Interviewer: The target is a DUF2617 family protein from the Terrabacteria group.

Target sequence: MTSAAPGPDPHQLHPDHLPTPFTAAEIRAGCPPGRTLRFRIERAGEEPMIRVSRYAEVDGEGAVQESWAEDLDGGGLSEPERERSTWLELQEHASFPRAITERGEEELSIPSGRFACLRYTRTDPDAVWRFWFARELPGQPVRYEREVSGEIVFSAILIDNTP

Starting binder: SRLVLFFSFSFLSLRLRAGDAEVVASEAMNGKVRVKRRGIKRFSRRDRREFARKLREFFPSRDPEVRRIVRELLSDD

Backbone model:
Amino acid sequence: MTSAAPGPDPHQLHPDHLPTPFTAAEIRAGCPPGRTLRFRIERAGEEPMIRVSRYAEVDGEGAVQESWAEDLDGGGLSEPERERSTWLELQEHASFPRAITERGEEELSIPSGRFACLRYTRTDPDAVWRFWFARELPGQPVRYEREVSGEIVFSAILIDNTP
Amino acid sequence: SRLVLFFSFSFLSLRLRAGDAEVVASEAMNGKVRVKRRGIKRFSRRDRREFARKLREFFPSRDPEVRRIVRELLSDD
Repeated sequence: MTSAAPGPDPHQLHPDHLPTPFTAAEIRAGCPPGRTLRFRIERAGEEPMIRVSRYAEVDGEGAVQESWAEDLDGGGLSEPERERSTWLELQEHASFPRAITERGEEELSIPSGRFACLRYTRTDPDAVWRFWFARELPGQPVRYEREVSGEIVFSAILIDNTP
Repeated sequence: SRLVLFFSFSFLSLRLRAGDAEVVASEAMNGKVRVKRRGIKRFSRRDRREFARKLREFFPSRDPEVRRIVRELLSDD
């Protein structure tokens, strides 16, 4: 038995980057219209809040996402913002330079579930970012955080995903 | 609506808005920064300082867009 001939890896968008956790096609398949994600956001020196992201409109080329902030009691903190992106642009956002990024595997237990994840750790001059992409939830990471001088100053954890 | 720090699919965003004045800084997961601004001088000095402080804390400090907007926010009127 022969595997398919090697062709361009659809996860590899740039030769000097790591492969992306999902292809554009996988993101499209995982993000039907109405998919709504809620993240608990913690920021150093600020009250926790909820970030809501919804795929308001989708088609073969891309999606319109609506995003807004709520307090922990569900009160609106901001008006919704809308952003149109192609599926390829969404894949591109998780294309990290190999020179500054390490990738690993990690099982993650968070309020929304237990997930087998790919974790990307990007080391900038002044900060470290970590992004956990759950293999079963194509699209946005289910957890992400920013560390400065050994301290987590921003974190987001998925608390709900409504398909 | 006041100063809000949040994360959407591809961006960490920091937004300050009052009437038709607005400043929004966004960073995608891949590190690309974008800044939209209109009417920055209409914000109080206190609000501009707080926005600049959060930019320095949560955004890449060496990025040219970040440096430019911080300088603009902190300049005298």

Designer: All structures and binding effects here are computed estimates, untested by experiment.

Interviewer: Binder E27, on the third strand, forms a salt bridge with target R122 but lies near target D124. I'm worried E27L might wreck predicted binding. Should I be?

Designer: No, it is predicted to enhance it, and this mutant becomes the template. L27 makes no steady contact, but the binder shifts and its S8 and S10 hydrogen-bond to target E83. Relieving repulsion from D124 may outweigh losing the bridge.

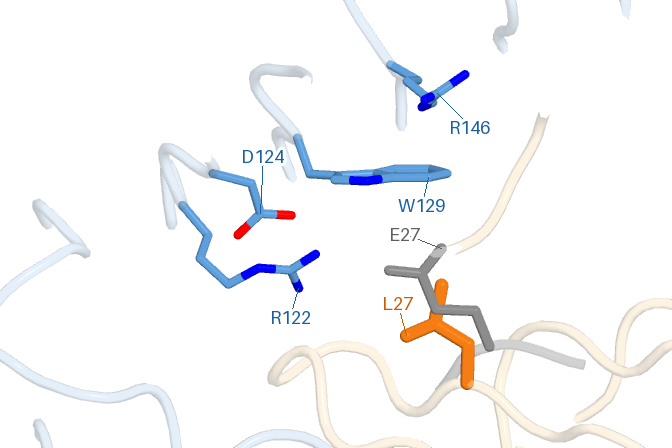
E27L near target R122 and D124, with the old side chain gray, the new one orange and target residues blue. Each close-up shows one of several predicted models, with close polar atoms joined by dashes; the text follows the consensus of the predictions, so the two can differ.

Interviewer: Binder loop residue F11 rests against target W129, F131 and Y144, and strand residue A28 against target H93. Does F11I with A28F gain or lose predicted affinity?

Designer: It loses predicted affinity. Both keep their partners, but the binder moves and its F9 leaves target L90 and Q140. Either shape change could be responsible.

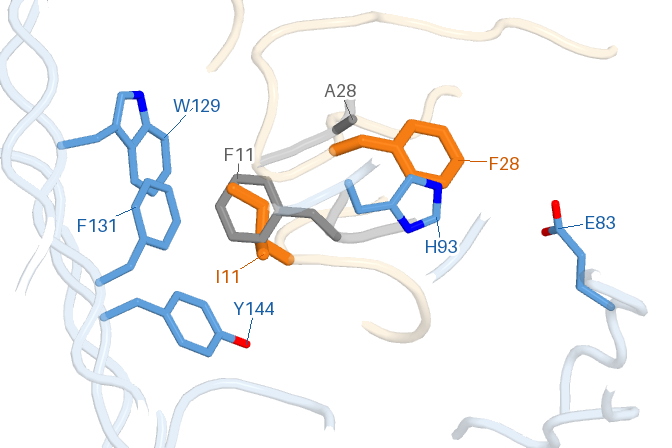
F11I and A28F with target H93, W129, F131 and Y144.

Interviewer: Binder L5, on the first strand, has no steady contact. Would L5W plus F11I, at that same aromatic patch, be expected to raise or lower binding?

Designer: Lower it, the predictions say. W5 reaches target R43 and I11 keeps the aromatics, but the binder shifts and its F7 loses a backbone hydrogen bond to target R51. This mutant and the previous one share F11I, which is suggestive but inconclusive.

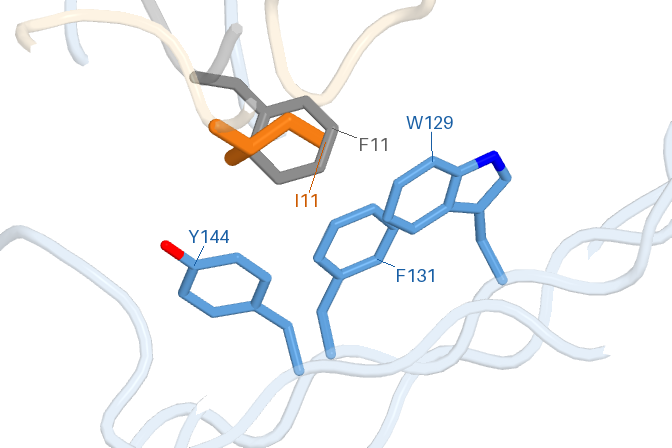
F11I with target W129, F131 and Y144.

Interviewer: Binder L12, on the second strand, lacks steady contacts, and helix residue F58 grazes target W129 and R146. Does L12V with F58Y cost us anything?

Designer: No, predicted binding holds about level, so the template stays. V12 finds no partner and Y58 only skims the surface, which may explain the indifference.

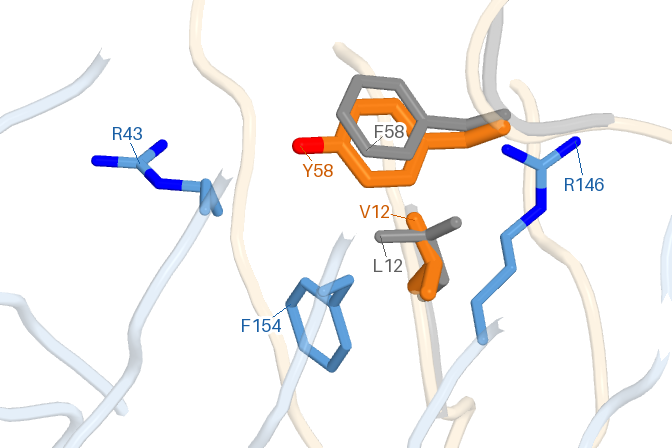
F58Y and L12V with target R43, R146 and F154.

Interviewer: Binder S8, on the first strand, hydrogen-bonds to target E83, while L5 has no firm partner. True or false: L5W with S8G is predicted to favor binding.

Designer: False; modeled binding is about unchanged. W5 brushes target R43, glycine gives up the serine's bond, and binder F58 gains a backbone bond to target R146. The effects may be small or may cancel.

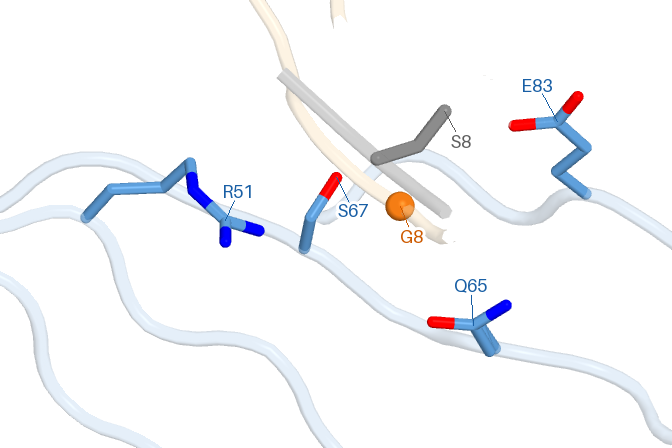
S8G with target R51, Q65, S67 and E83.

Interviewer: Binder loop residue S10 hydrogen-bonds to target E83, and strand residue G31 grazes target R122. Would you expect S10Y with G31D to help engagement?

Designer: No, it is expected to hinder it greatly. Y10 lies against target E83 and H93, and the binder shifts. D31 bridges to R122 but sits near target D124, recreating E27's charge conflict, though tyrosine's bulk could also be at fault.

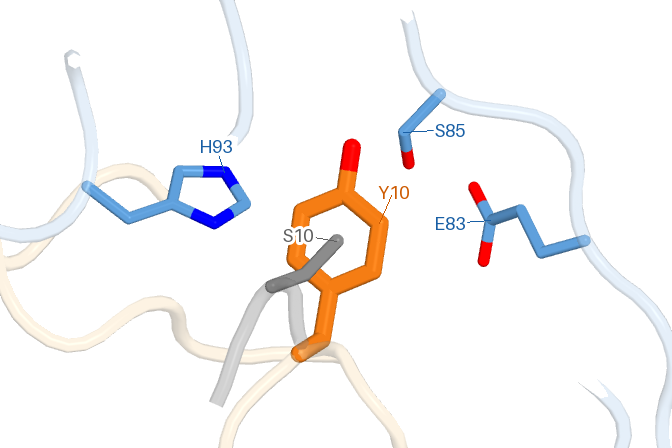
S10Y with target E83, S85 and H93.

Interviewer: Binder F11 sits on the target's three aromatics, and F58 is only lightly engaged. Should I worry about F11L with F58E?

Designer: No, predicted binding improves, and both mutations enter the template. L11 keeps all three partners, while E58 forms a salt bridge with target R43. That charge pair is a plausible gain, but leucine may also fit better.

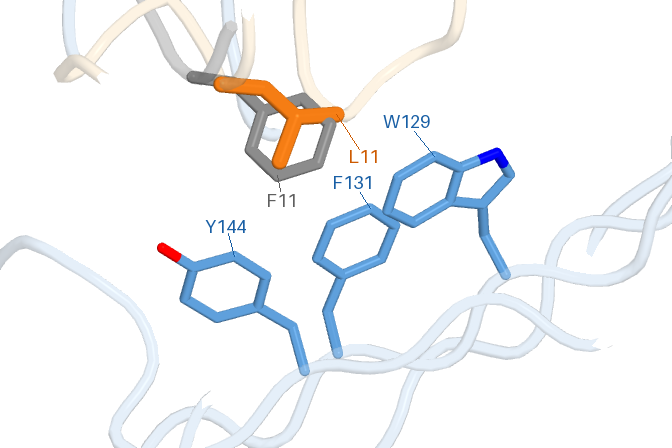
F11L with target W129, F131 and Y144.

Interviewer: Binder loop residue N30 hydrogen-bonds to the target backbone at E92, H93 and S95 and touches F96. G31 grazes target R122. Does N30H with G31N gain or lose modeled affinity?

Designer: It loses a great deal, by prediction. N31 bonds to target R122 and D124, but H30 keeps only the H93 hydrogen bond, and the binder shifts. Asparagine's fit at 30 probably matters, although position 31 may also need glycine.

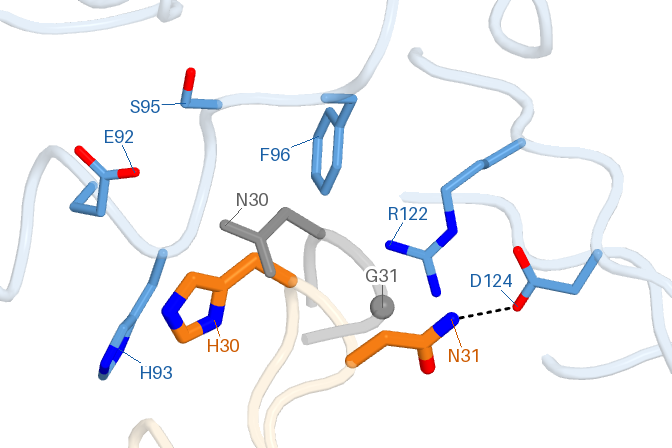
N30H and G31N with target E92, H93, S95, F96, R122 and D124.

Interviewer: Binder R15, on the second strand, forms a salt bridge with target E81. Would R15F be expected to raise or lower binding?

Designer: It is predicted to lower it. F15 finds no steady partner. Binder R17 takes over the E81 bridge, but apparently cannot make up for the loss.

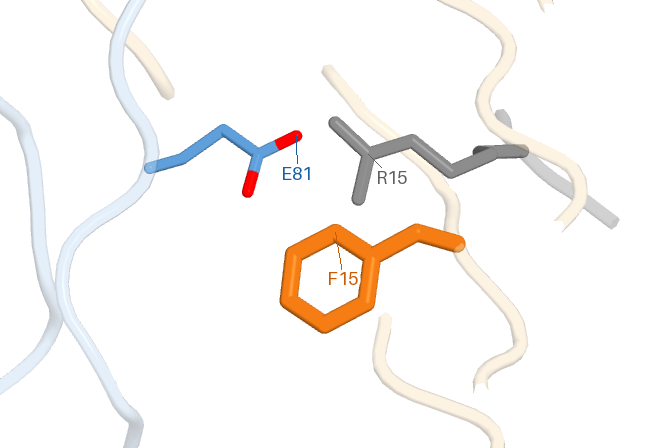
R15F with target E81.

Interviewer: Binder L5 now brushes target R43. Does L5W alone cost us anything?

Designer: Yes, much predicted binding is lost. W5 settles against R43, while binder M29 loses target A94 and N30 loses target S95. These distant changes don't clearly explain so large a drop.

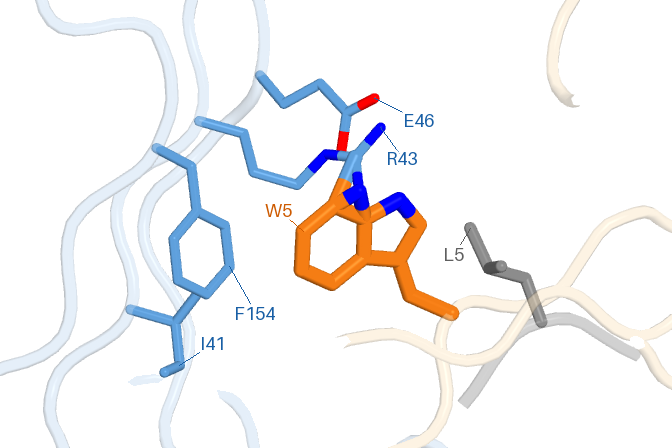
L5W with target I41, R43, E46 and F154.

Interviewer: On the binder's first strand, F6 touches target E81, while F7 lies against target R43, R51 and F154 and backbone-bonds to S67. True or false: F6L with F7N is expected to favor binding.

Designer: False; it is predicted to disfavor it strongly. L6 still touches E81, but N7 has only a backbone bond to R51, and the binder shifts. Losing the ring at 7 is the likelier cause.

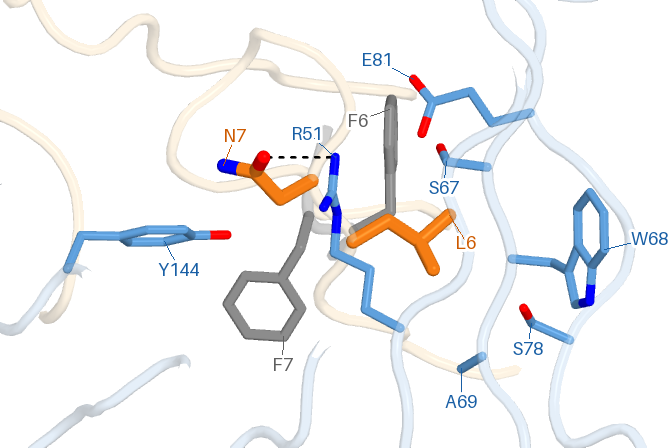
F7N and F6L with target R51, S67, E81 and Y144.

Interviewer: Binder R15 pairs with target E81, and binder E58 with target R43. Would R15F with E58D help?

Designer: No, it is predicted to hinder binding badly. D58 bridges to both target R43 and R146, but F15 trades its charge pair for contact with target S78. R15F is already unfavorable alone, so aspartate's share is unclear.

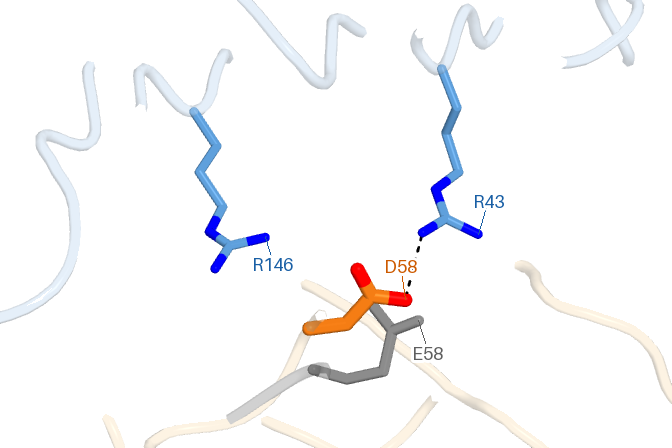
E58D with target R43 and R146.

Interviewer: Binder helix residue E57 has no steady contact in this template. Might E57Q wreck predicted binding?

Designer: No, it seems to leave modeled binding alone, and the template stays. Q57 is equally unattached, suggesting this charge matters little.

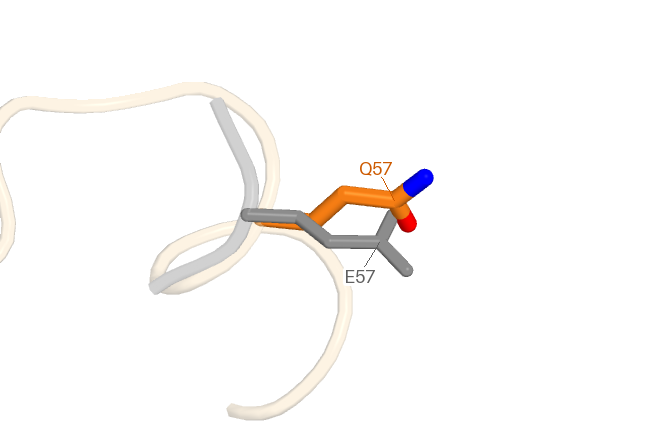
E57Q, with no target residue close enough to draw.

Interviewer: What about reversing the charge that pairs with target E81? Does binder R15E gain or lose computed affinity?

Designer: It loses heavily in the prediction. E15 has no steady contact. An acid facing target E79 and E81 probably replaces attraction with repulsion.

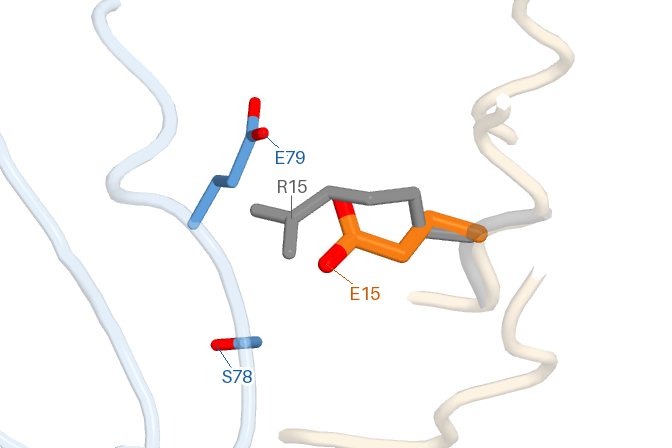
R15E near target S78 and E79, with the old binder laid onto the new pose.

Interviewer: Binder F7 spans target R43, R51 and F154. Would F7A be expected to raise or lower binding?

Designer: Lower it sharply, by prediction. A7 touches only R51, and the binder moves. This single mutation supports the ring as an anchor, covering an aromatic and the flat faces of arginines as a methyl cannot.

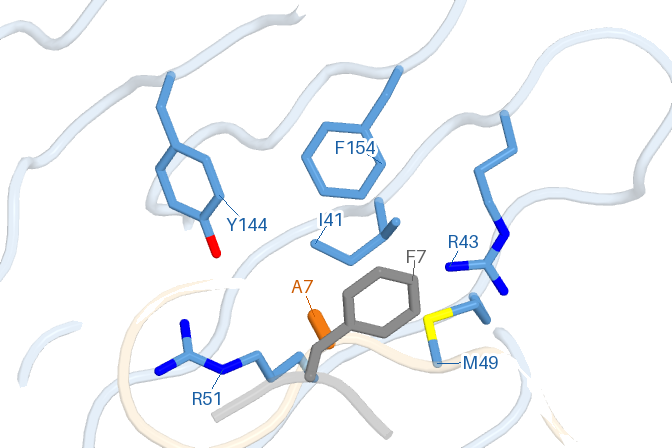
F7A with target R43, M49, R51 and F154.

Interviewer: Binder loop residue F9 touches target S53, Q65 and Q140 and backbone-bonds to E83 and H93. Binder E58 bridges to target R43. Does F9P with E58Y cost us anything?

Designer: No, it gains predicted binding, and both mutations join the template. P9 keeps Q65 and Q140, and Y58 backbone-bonds to target R146. Binder F7, S10 and L12 gain contact with target M49, H93 and W129, respectively. Proline may stiffen the loop in a useful shape, but neither mutation is isolated.

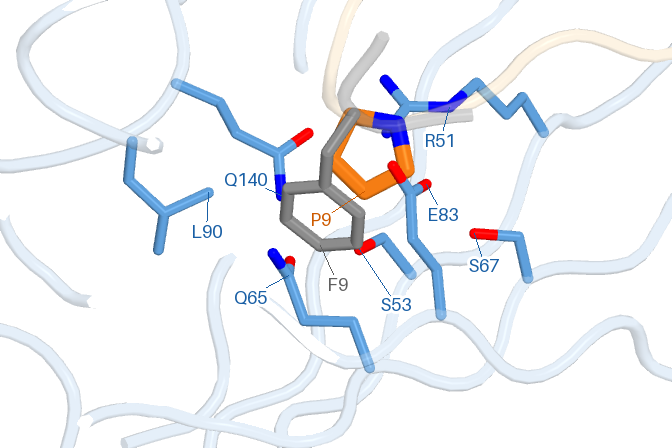
F9P with target S53, Q65, E83 and Q140.

Interviewer: Binder L11 rests on target W129, F131 and Y144. True or false: L11I is predicted to favor binding.

Designer: False; predicted binding falls steeply. I11 has the same partners, but binder P9 loses target Q140 and S10 loses target H93. Branching next to the backbone may distort this loop, which would fit both F11I mutants too.

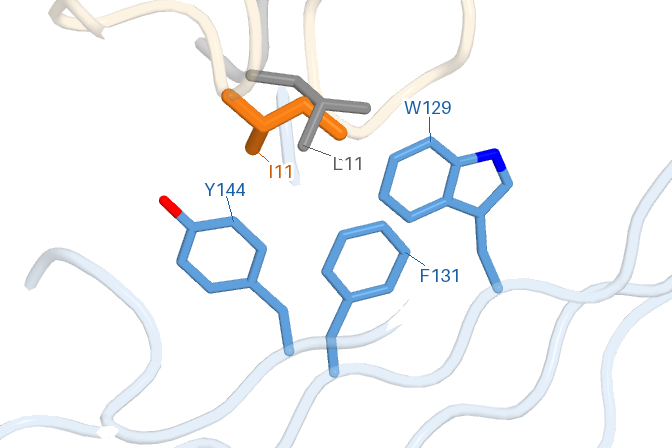
L11I with target W129, F131 and Y144.

Interviewer: Binder L5 still only skims target R43. Would L5W help on this template?

Designer: No, it is expected to hinder binding severely. W5 leans on R43, but binder S10, L12 and R15 lose target H93, W129 and E81, respectively. Its bulk may unsettle the binder's sheet, although the neutral result with S8G suggests context matters.

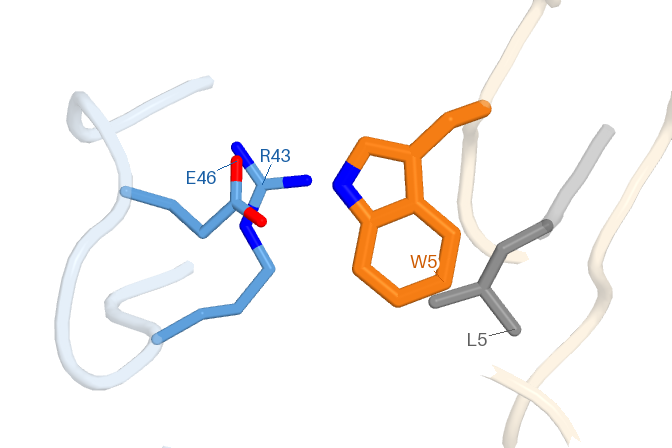
L5W with target R43 and E46.

Interviewer: Which design comes out best overall?

Designer: The one carrying F9P, F11L, E27L and F58Y relative to the start. Its predicted binding is far better, with a confidently modeled interface.

Final binder: SRLVLFFSPSLLSLRLRAGDAEVVASLAMNGKVRVKRRGIKRFSRRDRREFARKLREYFPSRDPEVRRIVRELLSDD

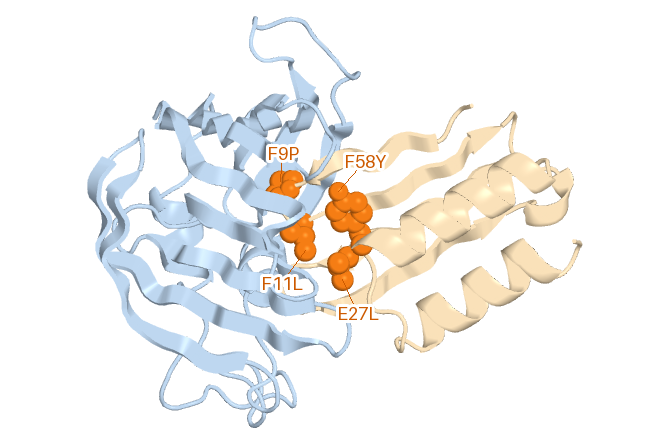
The final complex, with the target pale blue, the binder pale orange and side chains that differ from the start as orange spheres.

Interviewer: What does this target want from a binder?

Designer: The predictions favor an aromatic ring at binder position 7 against target R43, M49, R51 and F154, leucine at 11 on target W129, F131 and Y144, and arginine at 15 paired with target E81. They favor keeping binder N30 bonded to the target backbone at E92 and H93, with glycine beside it. Binder M29, never varied, nestles among target H93, F96, F131, F133 and P141. Proline at 9 and tyrosine at 58 are favored as a pair, and leucine is preferred to glutamate at 27.

They argue against acids near target D124 or E81, isoleucine at 11, small side chains at 7 and, usually, tryptophan at 5. An added contact often fails to improve predicted binding when existing ones are disturbed.